Q: The target is polyA polymerase from Lachnospiraceae, possibly just one domain of it: MKLKKGVDIMEFIKGIKTCKGDVFFESPEDKIDLKSALSQYVFISILSNKKLMESGGIHCENPEDFRNLEAYLE

The starting antibody Fv, numbered sequentially along each chain, is: VH: QVQLQQSGAELARPGASVKLSCKATGYTSILDAMQWVKQRPGQGMEWIGAIDPDDGDTRYTQKFKGKATLTADKSSSTAFMQLRSLASEDSAVYYCARFVVDEGGHQFEYWGQGTTLTVSS VL: QAVVTQESALTTSPGETVTLTCRSSTGADVDRQSFNWVQEKPDHLFTGLIGGNNNRQPGVPARFSGSLIGDKAALTITGAQTEDEAIYFCALIDKELQVFGGGTKLTVL

Backbone model:
């Protein structure tokens, strides 16, 4: 699943905090644990990297968590 | 306004344990993490670990696993670091530093004043 | 584990522009990383300057700016002042951990 363009990133991160399972941003070269204390800060820092954002996607280990995030994903 | 107040200086014997505290005020951010840093003269800054006070998630540099334990009490806005099995190399100044993200996604870091720990026989 | 390298010392003069650099042992992937800059002044006074590569912290003078240049993170002081004499640490968030550089002692003469 890809992050929608123009999404409110801070609302997306608040949504991640409500998830029951682990949530990752995955690309060919990176796997960022979006529930990890400092990895969220890395994610925010790299949002302007359009090539990385296009190459990666959001992965939920608990499929039910996609319901909490579907407003932000395409 | 974010402020961090650390506990006072500690004097301990080898083999003892100590619990250092860091109280945060102005704690209203979307993301928050409390980190701990060790500084000894001539040895630079060593990152110990961090805790997310909301869910208790902790991460440690390998060197400090088993040495340091991070906890937080959200009701008092206080983070703690326990150091066990104290030795002379644990003598240092210890800092807490709070990572925050504001509503605009800007990342900031606020530092405590430091706590001096002296371990002597 | 990543190693973060900074100049050990730099000297500048009041009014000059000086750039401090920070490089990770992971190479030229700075646009996939997050660097922070912290100032240490006497009496163990630590002040966050720059977070998230380029976010200047409230209360930090506008002469401080953060950027990514080539394979390095950079802290630029445009028009250095004598009170800027301090030690400057760069820190990298490497996955879930933070790694500090050795610090750059800036002298303003």
């Amino acid at each position: 699943m890809k992050l929608k363009k123009g999404v409110d990133i801070m609302e997306f991160i608040k949504g991640i905090k409500t998830c029951k399972g682990d949530v990752f941003f995955e690309s060919p070269e990176d796997k960022i644990d979006l529930k990890s204390a400092l990895s969220q800060y890395v994610f925010i820092s790299i949002l302007s990297n359009k090539k990385l954002m296009e190459s990666g996607g959001i992965h939920c280990e608990n499929p039910e968590d996609f319901r909490n995030l579907e407003a932000y994903l395409e | 306004q974010v402020q961090l107040q650390q506990s006072g200086a500690e004097l301990a014997r080898p083999g003892a344990s100590v619990k250092l505290s860091c109280k945060a005020t102005g704690y209203t951010s979307i993301l928050d993490a409390m980190q701990w840093v060790k500084q000894r003269p001539g040895q630079g800054m060593e990152w110990i670990g961090a805790i997310d006070p909301d869910d208790g998630d902790t991460r440690y540099t390998q060197k400090f696993k088993g040495k340091a334990t991070l906890t937080a009490d959200k009701s008092s806005s206080t983070a703690f670091m326990q150091l066990r099995s104290l030795a002379s190399e644990d003598s240092a100044v210890y800092y807490c530093a709070r990572f925050v993200v504001d509503e605009g996604g800007h990342q900031f870091e606020y530092w405590g004043q430091g706590t001096t720990l002296t371990v002597s026989s | 584990q990543a190693v973060v390298t900074q100049e050990s010392a730099l000297t500048t003069s009041p009014g000059e522009t000086v750039t401090l650099t920070c490089r990770s042992s992971t190479g030229a992937d700075v646009d996939r990383q997050s660097f922070n800059w912290v100032q240490e002044k006497p009496d163990h006074l630590f002040t966050g300057l720059i977070g998230g590569n380029n976010n200047r912290q409230p209360g930090v003078p506008a002469r401080f700016s953060g950027s990514l240049i080539g394979d390095k993170a950079a802290l630029t002081i445009t028009g250095a002042q004598t009170e800027d004499e301090a030690i400057y640490f760069c820190a990298l968030i490497d996955k879930e951990l933070q790694v500090f550089g050795g610090g750059t002692k800036l002298t303003v003469l």

A: Every structure here, and every gain, loss or tie, is a computational estimate rather than a measurement.

Q: Could heavy Phe99→Ala boost binding to the target?

A: No, predicted binding stays about level, so the starting sequence remains the working design. In CDR-H3, phenylalanine rests against target Leu38 and Tyr41, with a backbone hydrogen bond to the latter. Alanine keeps only the Tyr41 packing, but heavy Ala33 and Gln35 now meet Leu38, which may compensate.

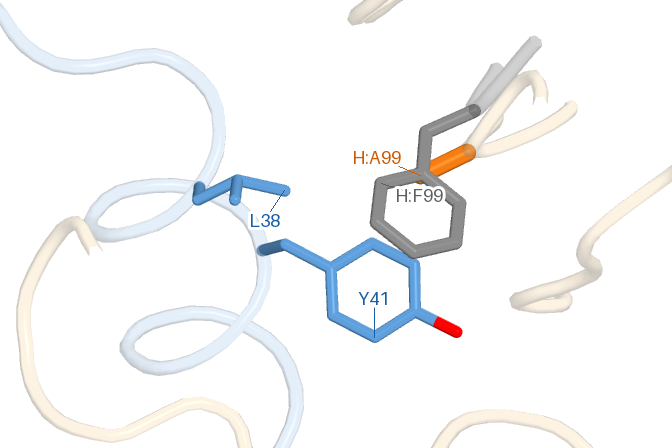
Heavy Phe99→Ala beside target Leu38 and Tyr41, with the old side chain gray, the new one orange and target residues blue. Throughout, dashed lines are the polar contacts of just the one model drawn; a bond that most other predictions lack is treated as absent in the text.

Q: Suppose heavy Asp55→Ser, light Asp31→Glu and light Arg32→Lys are introduced together. What happens?

A: Little change is predicted, and none is kept. Heavy position 55 hardly reaches the target either way. In CDR-L1, Glu31 preserves a backbone hydrogen bond to target Asn49, a bond that needs no particular side chain. Lys32 loses arginine's contacts with target Glu29 but still pairs with Asp30 and touches Leu52.

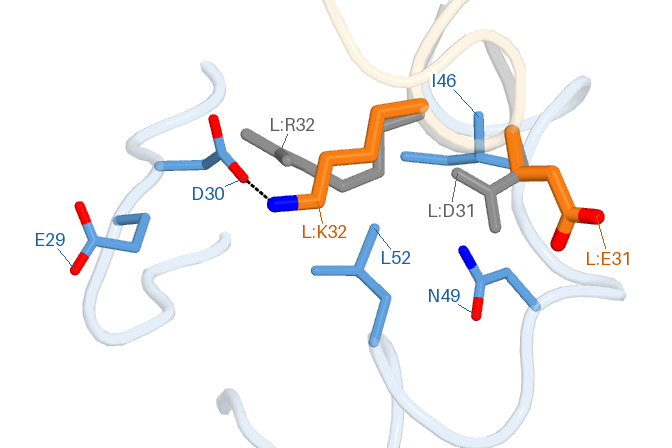
Light Arg32→Lys and Asp31→Glu with target Glu29, Asp30, Asn49 and Leu52.

Q: Would light Gly52→Asn be a gain or a loss?

A: A predicted loss, so glycine stays. Both residues only graze target Ser45 from CDR-L2, but the neighbours suffer: heavy Gln107 loses its hydrogen bond to Ser45, light Asp31 its bond to target Asn49, and light Ser34 its contact with target Val42. Adding a side chain may nudge these loops out of place.

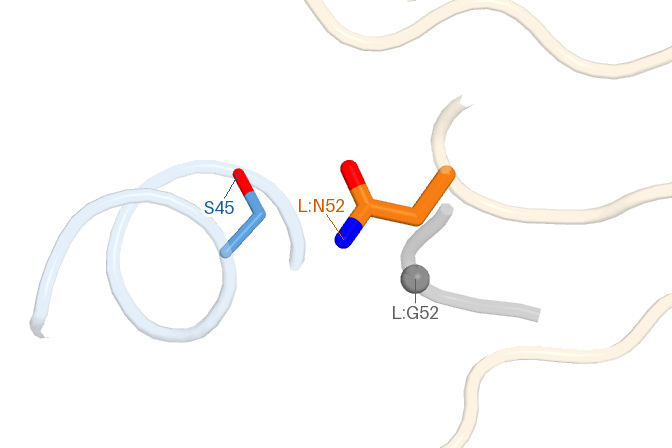
Light Gly52→Asn near target Ser45.

Q: Characterise the effect of heavy Leu31→Ile.

A: Favourable: modelled binding improves, and this mutant becomes the working design. Leucine in CDR-H1 lies against target Ile13 and Gln40; isoleucine holds both and adds Ala37. Its earlier branching seems to suit this largely nonpolar patch, even though heavy Asp54 loses a salt bridge to target Lys17 and light Ile93 slips off target Leu38.

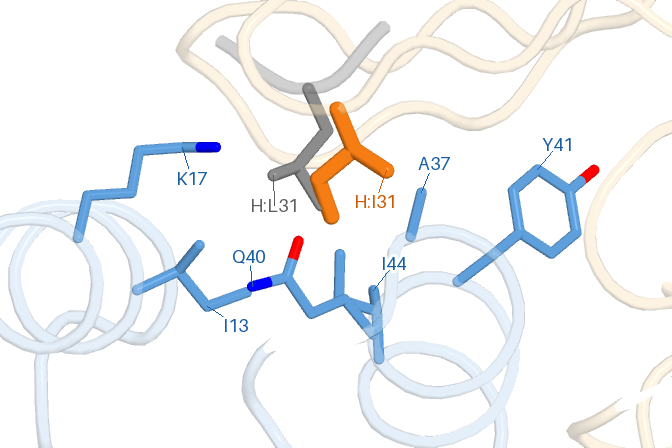
Heavy Leu31→Ile among target Ile13, Ala37 and Gln40.

Q: Would skipping the mutant with heavy Phe99→Trp, light Gly51→Arg and light Asn53→Ser mean missing a better binder?

A: No, predicted binding falls sharply, so it is set aside. Trp99 keeps target Tyr41 but loses Leu38. Arg51, in the framework, presses on Tyr41 where glycine scarcely reached, and Ser53 gives up a faint touch on target Ser45. Light Asn36 also loses its hydrogen bond to Tyr41. Two larger side chains may crowd that tyrosine, though no single change can be blamed.

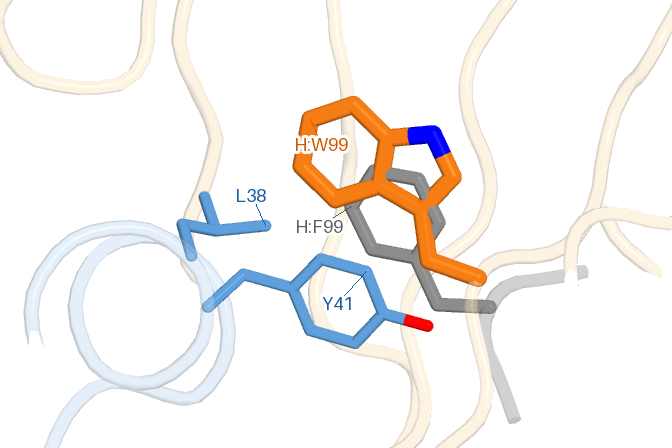
Heavy Phe99→Trp with target Leu38 and Tyr41.

Q: Could light Ser34→Asp strengthen binding?

A: No, it is predicted to reduce binding, and serine stays. Both CDR-L1 residues touch target Tyr41 and Val42 and hydrogen-bond to Ser45, and aspartate also packs against Ser45. However, light Gly52 loses a backbone hydrogen bond to Tyr41. Burying a charge against this uncharged helix is plausibly costly.

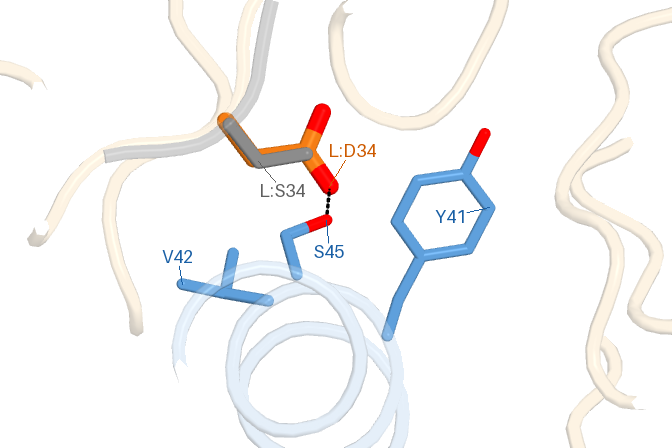
Light Ser34→Asp against target Tyr41, Val42 and Ser45.

Q: Suppose heavy Ala33→Ser is introduced. What happens to binding?

A: Very little change is expected, so the working design stands. Either small CDR-H1 residue just brushes target Ala37 and Leu38, and the added hydroxyl finds no partner on the target.

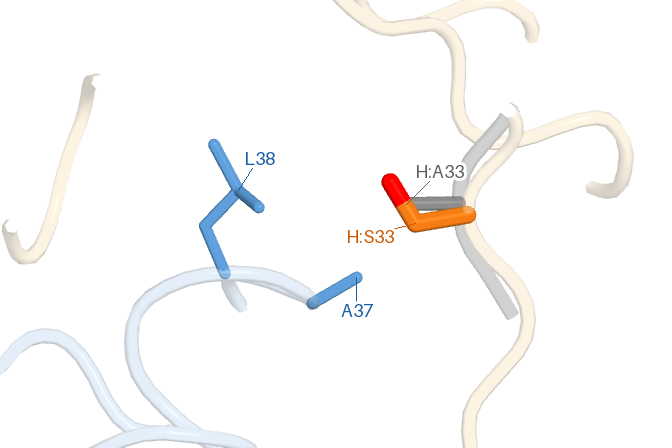
Heavy Ala33→Ser near target Ala37 and Leu38.

Q: Would heavy Glu109→Met be a gain or a loss?

A: A computed loss, and it is not kept. Neither residue makes lasting contact with the target, so the contacts don't explain it. Glutamate might help shape CDR-H3.

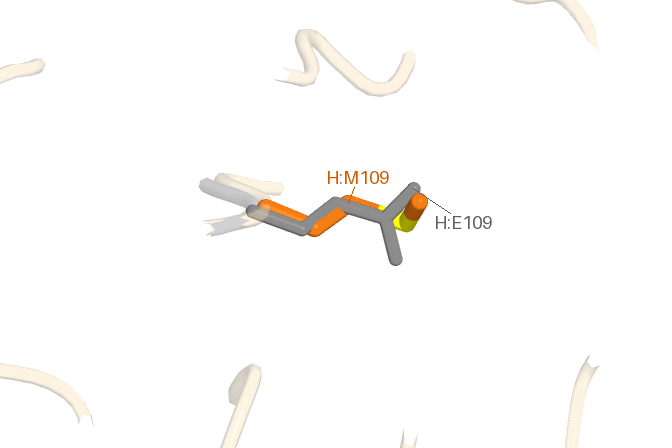
Heavy Glu109→Met, with no target residue close enough to draw.

Q: Characterise heavy Phe99→Ala now that heavy Ile31 is in place.

A: Neutral again in the predictions, and phenylalanine stays. Alanine retains target Tyr41 and lets go of Leu38, which heavy Ala33 and light Ile93 take up. The ring appears dispensable when neighbours can cover that leucine.

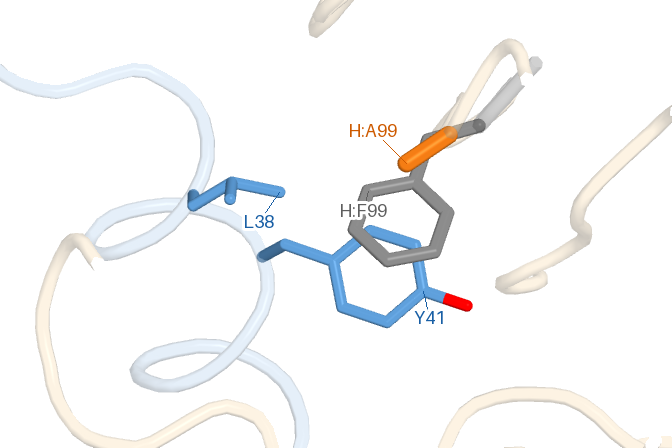
Heavy Phe99→Ala beside target Leu38 and Tyr41.

Q: Would skipping heavy Asp52→Tyr with light Arg32→Lys and light Asn36→Trp mean missing a better binder?

A: No, binding is expected to decline steeply, and none is kept. Tyr52 in CDR-H2 gains packing on target Ala37, and Lys32 maintains the salt bridges to target Glu29 and Asp30. Trp36 in CDR-L1 still touches target Tyr41 but lacks asparagine's hydrogen bond to it. Backbone bonds from light Gly52 to Tyr41 and light Lys95 to target Ser39 also vanish. Since Lys32 appeared in a neutral mutant earlier, the bulky aromatics are the likelier cause.

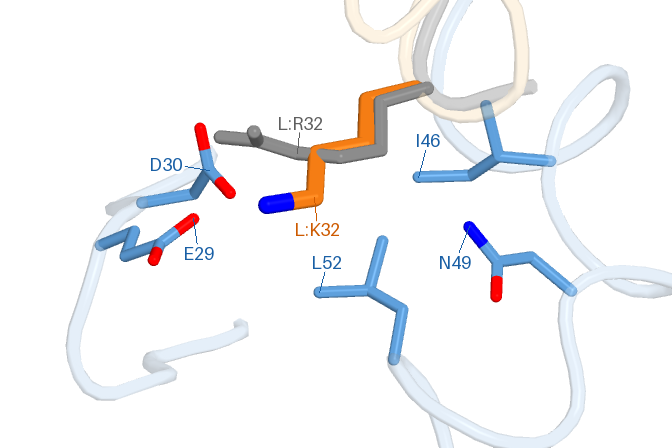
Light Arg32→Lys with target Glu29, Asp30 and Leu52.

Q: Could light Asp94→His boost binding?

A: No, computed binding stays about level, and aspartate remains. Neither residue steadily touches the target from this CDR-L3 position. Next door, light Lys95 loses its backbone bonds to target Ser39 while light Glu96 gains hydrogen bonds to target Ser36 and Ser39, perhaps an even trade.

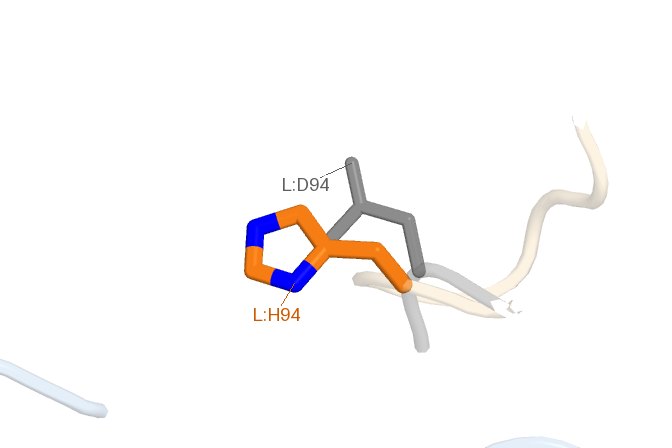
Light Asp94→His, with no target residue close enough to draw.

Q: Suppose light Lys95→Met is introduced. What happens?

A: Binding is predicted to weaken, so lysine stays. Methionine keeps the backbone bonds to target Ser39 and adds packing on Ile32, Ser39 and Val42, but forfeits the salt bridge to target Asp30. Beside this acidic stretch, positive charge seems worth more than extra nonpolar contact.

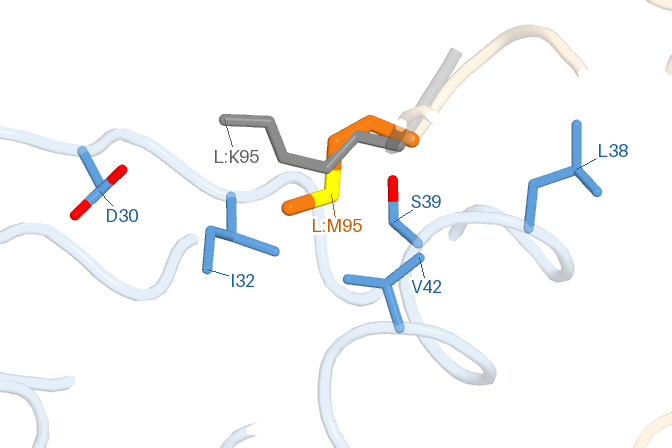
Light Lys95→Met among target Asp30, Ile32, Ser39 and Val42.

Q: Would heavy Glu103→Asp, light Asn53→Leu and light Lys95→Leu together be a gain or a loss?

A: A predicted loss, leaving the working design as it is. The shorter Asp103 in CDR-H3 escapes the like charge of target Glu11 but loses a salt bridge to Lys14. Leu53 makes no steady contact. Leu95 touches target Ile32, giving up both the Asp30 salt bridge and the Ser39 bonds. That echoes the methionine result, although the blame may be shared.

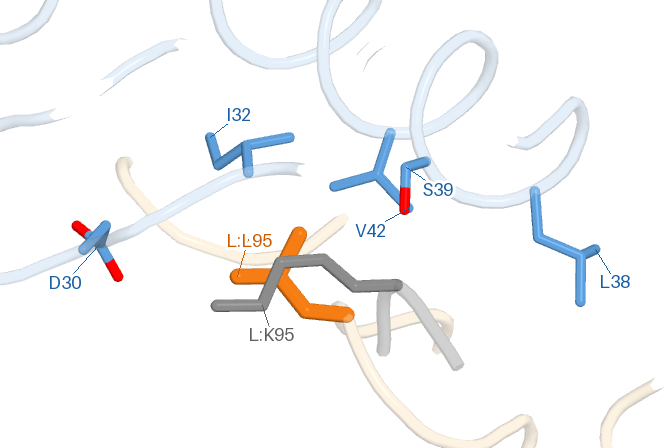
Light Lys95→Leu with target Asp30, Ile32 and Ser39.

Q: Characterise the combined effect of heavy Ile30→Asn, heavy Val101→Ile and light Ile93→Lys.

A: Strongly unfavourable in the predictions, so none is kept. Asn30 in CDR-H1 still touches target Lys14 but loses Met10 and a backbone bond to Lys17. Ile101 in CDR-H3 meets target Met10, Tyr41 and Ile44, just as valine does. Lys93 in CDR-L3 keeps Tyr41 but loses target Val42. Placing polar groups on two nonpolar patches is a plausible cause, though neither change is tested alone.

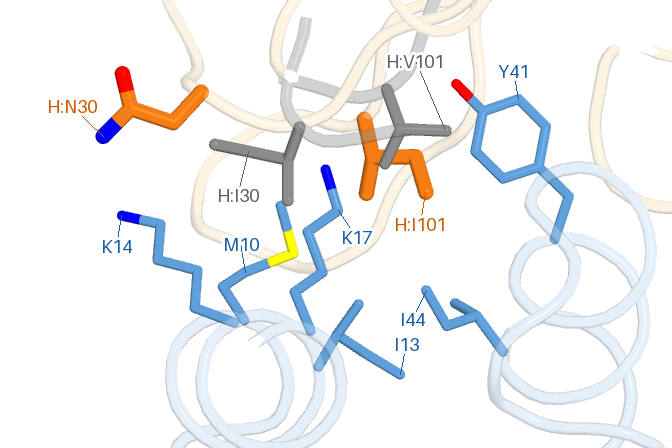
Heavy Val101→Ile and Ile30→Asn with target Met10, Lys14, Lys17, Tyr41 and Ile44.

Q: Would skipping light Gly52→His mean missing a better binder?

A: No, modelled binding drops a long way, and glycine stays. Histidine leans on target Tyr41 in place of glycine's backbone hydrogen bond, while heavy Gln107, light Arg32 and light Ser34 lose packing on target Ile44, Glu29 and Val42, respectively. Together with the asparagine result, this suggests there is little room for a side chain.

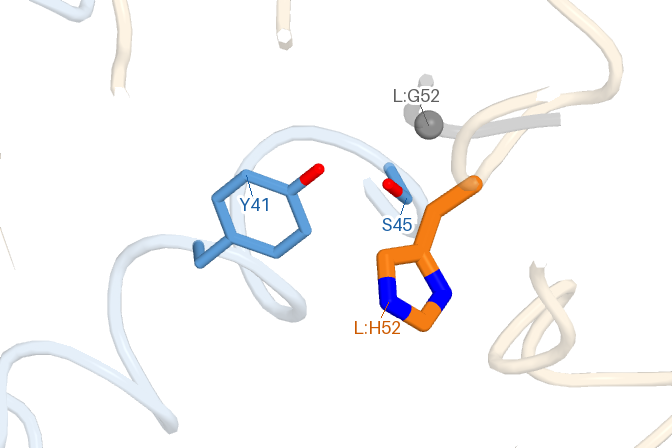
Light Gly52→His beside target Tyr41 and Ser45.

Q: Could heavy Ala33→Ser, heavy Gln107→Pro and light Glu96→Asp together boost binding?

A: Yes, they are predicted to, and all three enter the working design. Pro107 keeps glutamine's packing on target Tyr41 and Ile44 but sheds its hydrogen bonds to Tyr41 and Ser45. Heavy Phe108 gains a backbone bond to Tyr41, and heavy Ile30 gains contact with target Ile13 and Lys17, though some packing elsewhere is lost. Ser33 and Asp96 only skim the target near Leu38. Proline may stiffen CDR-H3 usefully. Ser33 was neutral alone, but the credit cannot be assigned to one change.

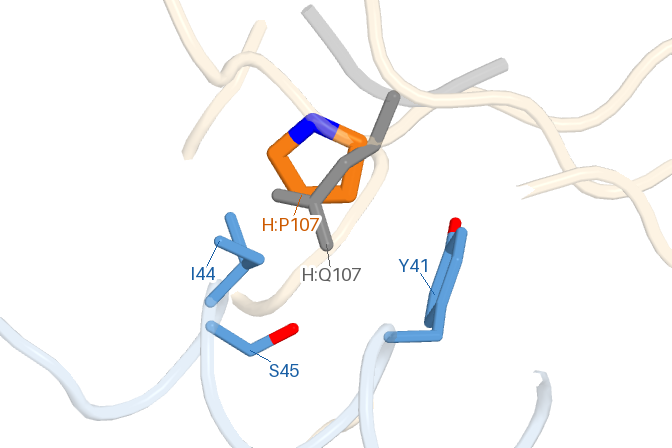
Heavy Gln107→Pro with target Tyr41, Ile44 and Ser45.

Q: Suppose heavy Ala50→Lys, Arg59→Lys and Asp102→Ala are introduced. What happens?

A: Modelled binding changes little, and they are not carried forward. Within CDR-H2, Lys50 gains packing on target Leu38 while Lys59 loses arginine's contact with it, so the two may cancel. Position 102 in CDR-H3 only grazes target Met10 either way.

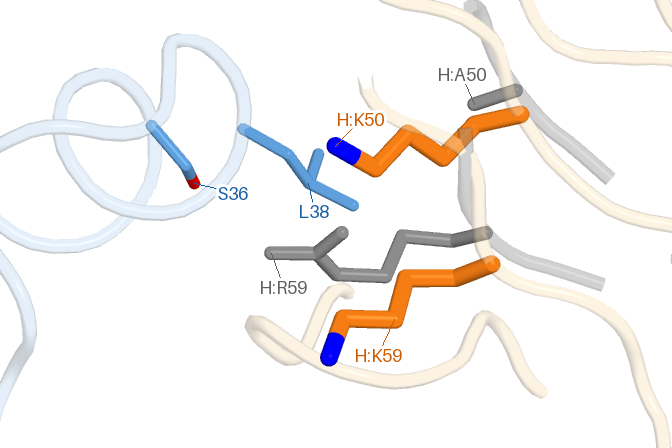
Heavy Ala50→Lys and Arg59→Lys near target Ser36 and Leu38.

Q: Would light Asp94→Phe be a gain or a loss?

A: A predicted gain, and it joins the working design. Aspartate brushes target Leu38 and Val42, and phenylalanine only brushes Asp30 and Val42. The new packing appears elsewhere: heavy Ile31 on target Ile44, and heavy Trp47 and Ala50 on Leu38. Histidine was neutral here in an earlier background, so removing the charge may not be enough; the nonpolar ring perhaps helps seat the loops indirectly.

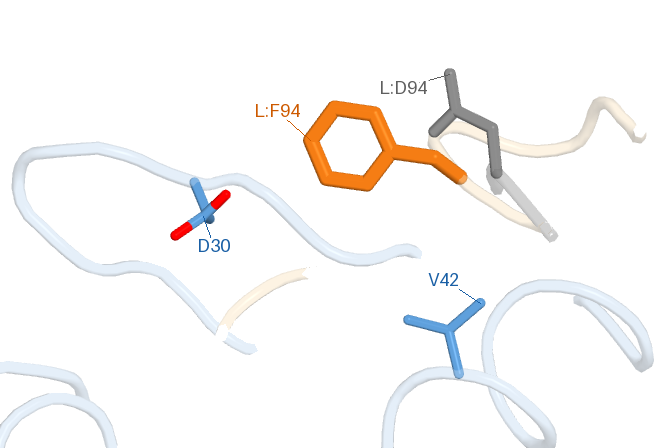
Light Asp94→Phe near target Asp30 and Val42.

Q: Which design comes out best overall?

A: This last mutant, carrying heavy Leu31→Ile, Ala33→Ser and Gln107→Pro with light Asp94→Phe and Glu96→Asp. It is predicted to bind far better than the start, with a confidently modelled interface: VH: QVQLQQSGAELARPGASVKLSCKATGYTSIIDSMQWVKQRPGQGMEWIGAIDPDDGDTRYTQKFKGKATLTADKSSSTAFMQLRSLASEDSAVYYCARFVVDEGGHPFEYWGQGTTLTVSS VL: QAVVTQESALTTSPGETVTLTCRSSTGADVDRQSFNWVQEKPDHLFTGLIGGNNNRQPGVPARFSGSLIGDKAALTITGAQTEDEAIYFCALIFKDLQVFGGGTKLTVL

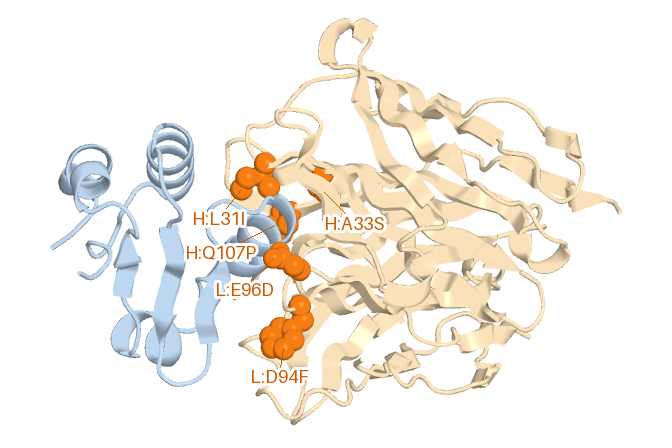
The final complex, with the target pale blue, the binder pale orange and side chains that differ from the start as orange spheres.

Q: What does this target want from a binder?

A: The predictions favour compact nonpolar side chains against its helices. Heavy Ile30 and Ile31 cover target Met10, Ile13 and Ile44, with heavy Val101 also on Met10. Heavy Pro107 lies against target Tyr41 and Ile44, and light Ile93 against Val42. Target Leu38 is shared among heavy Trp47, Ala50, Arg59 and Phe99, the last of which can shrink to alanine. Phenylalanine is favoured at light 94 despite little direct contact.

Small polar residues supply hydrogen bonds: light Asn36 to target Tyr41, light Ser34 to Ser45, light Asp31 to Asn49, and light Asp96 to Ser36 and Ser39. Positive residues suit the acidic edge, with light Arg32 at target Glu29 and Asp30 and heavy Arg59 at Asp33. Lysine is also preferred at light 95, although its salt bridge is absent from the final model.

The predictions argue against replacing light Gly52, putting aspartate at light 34, or putting methionine at light 95 or heavy 109. Less certainly, because these changes come in groups, they discourage added bulk around target Tyr41 and polar replacements for heavy Ile30 and light Ile93.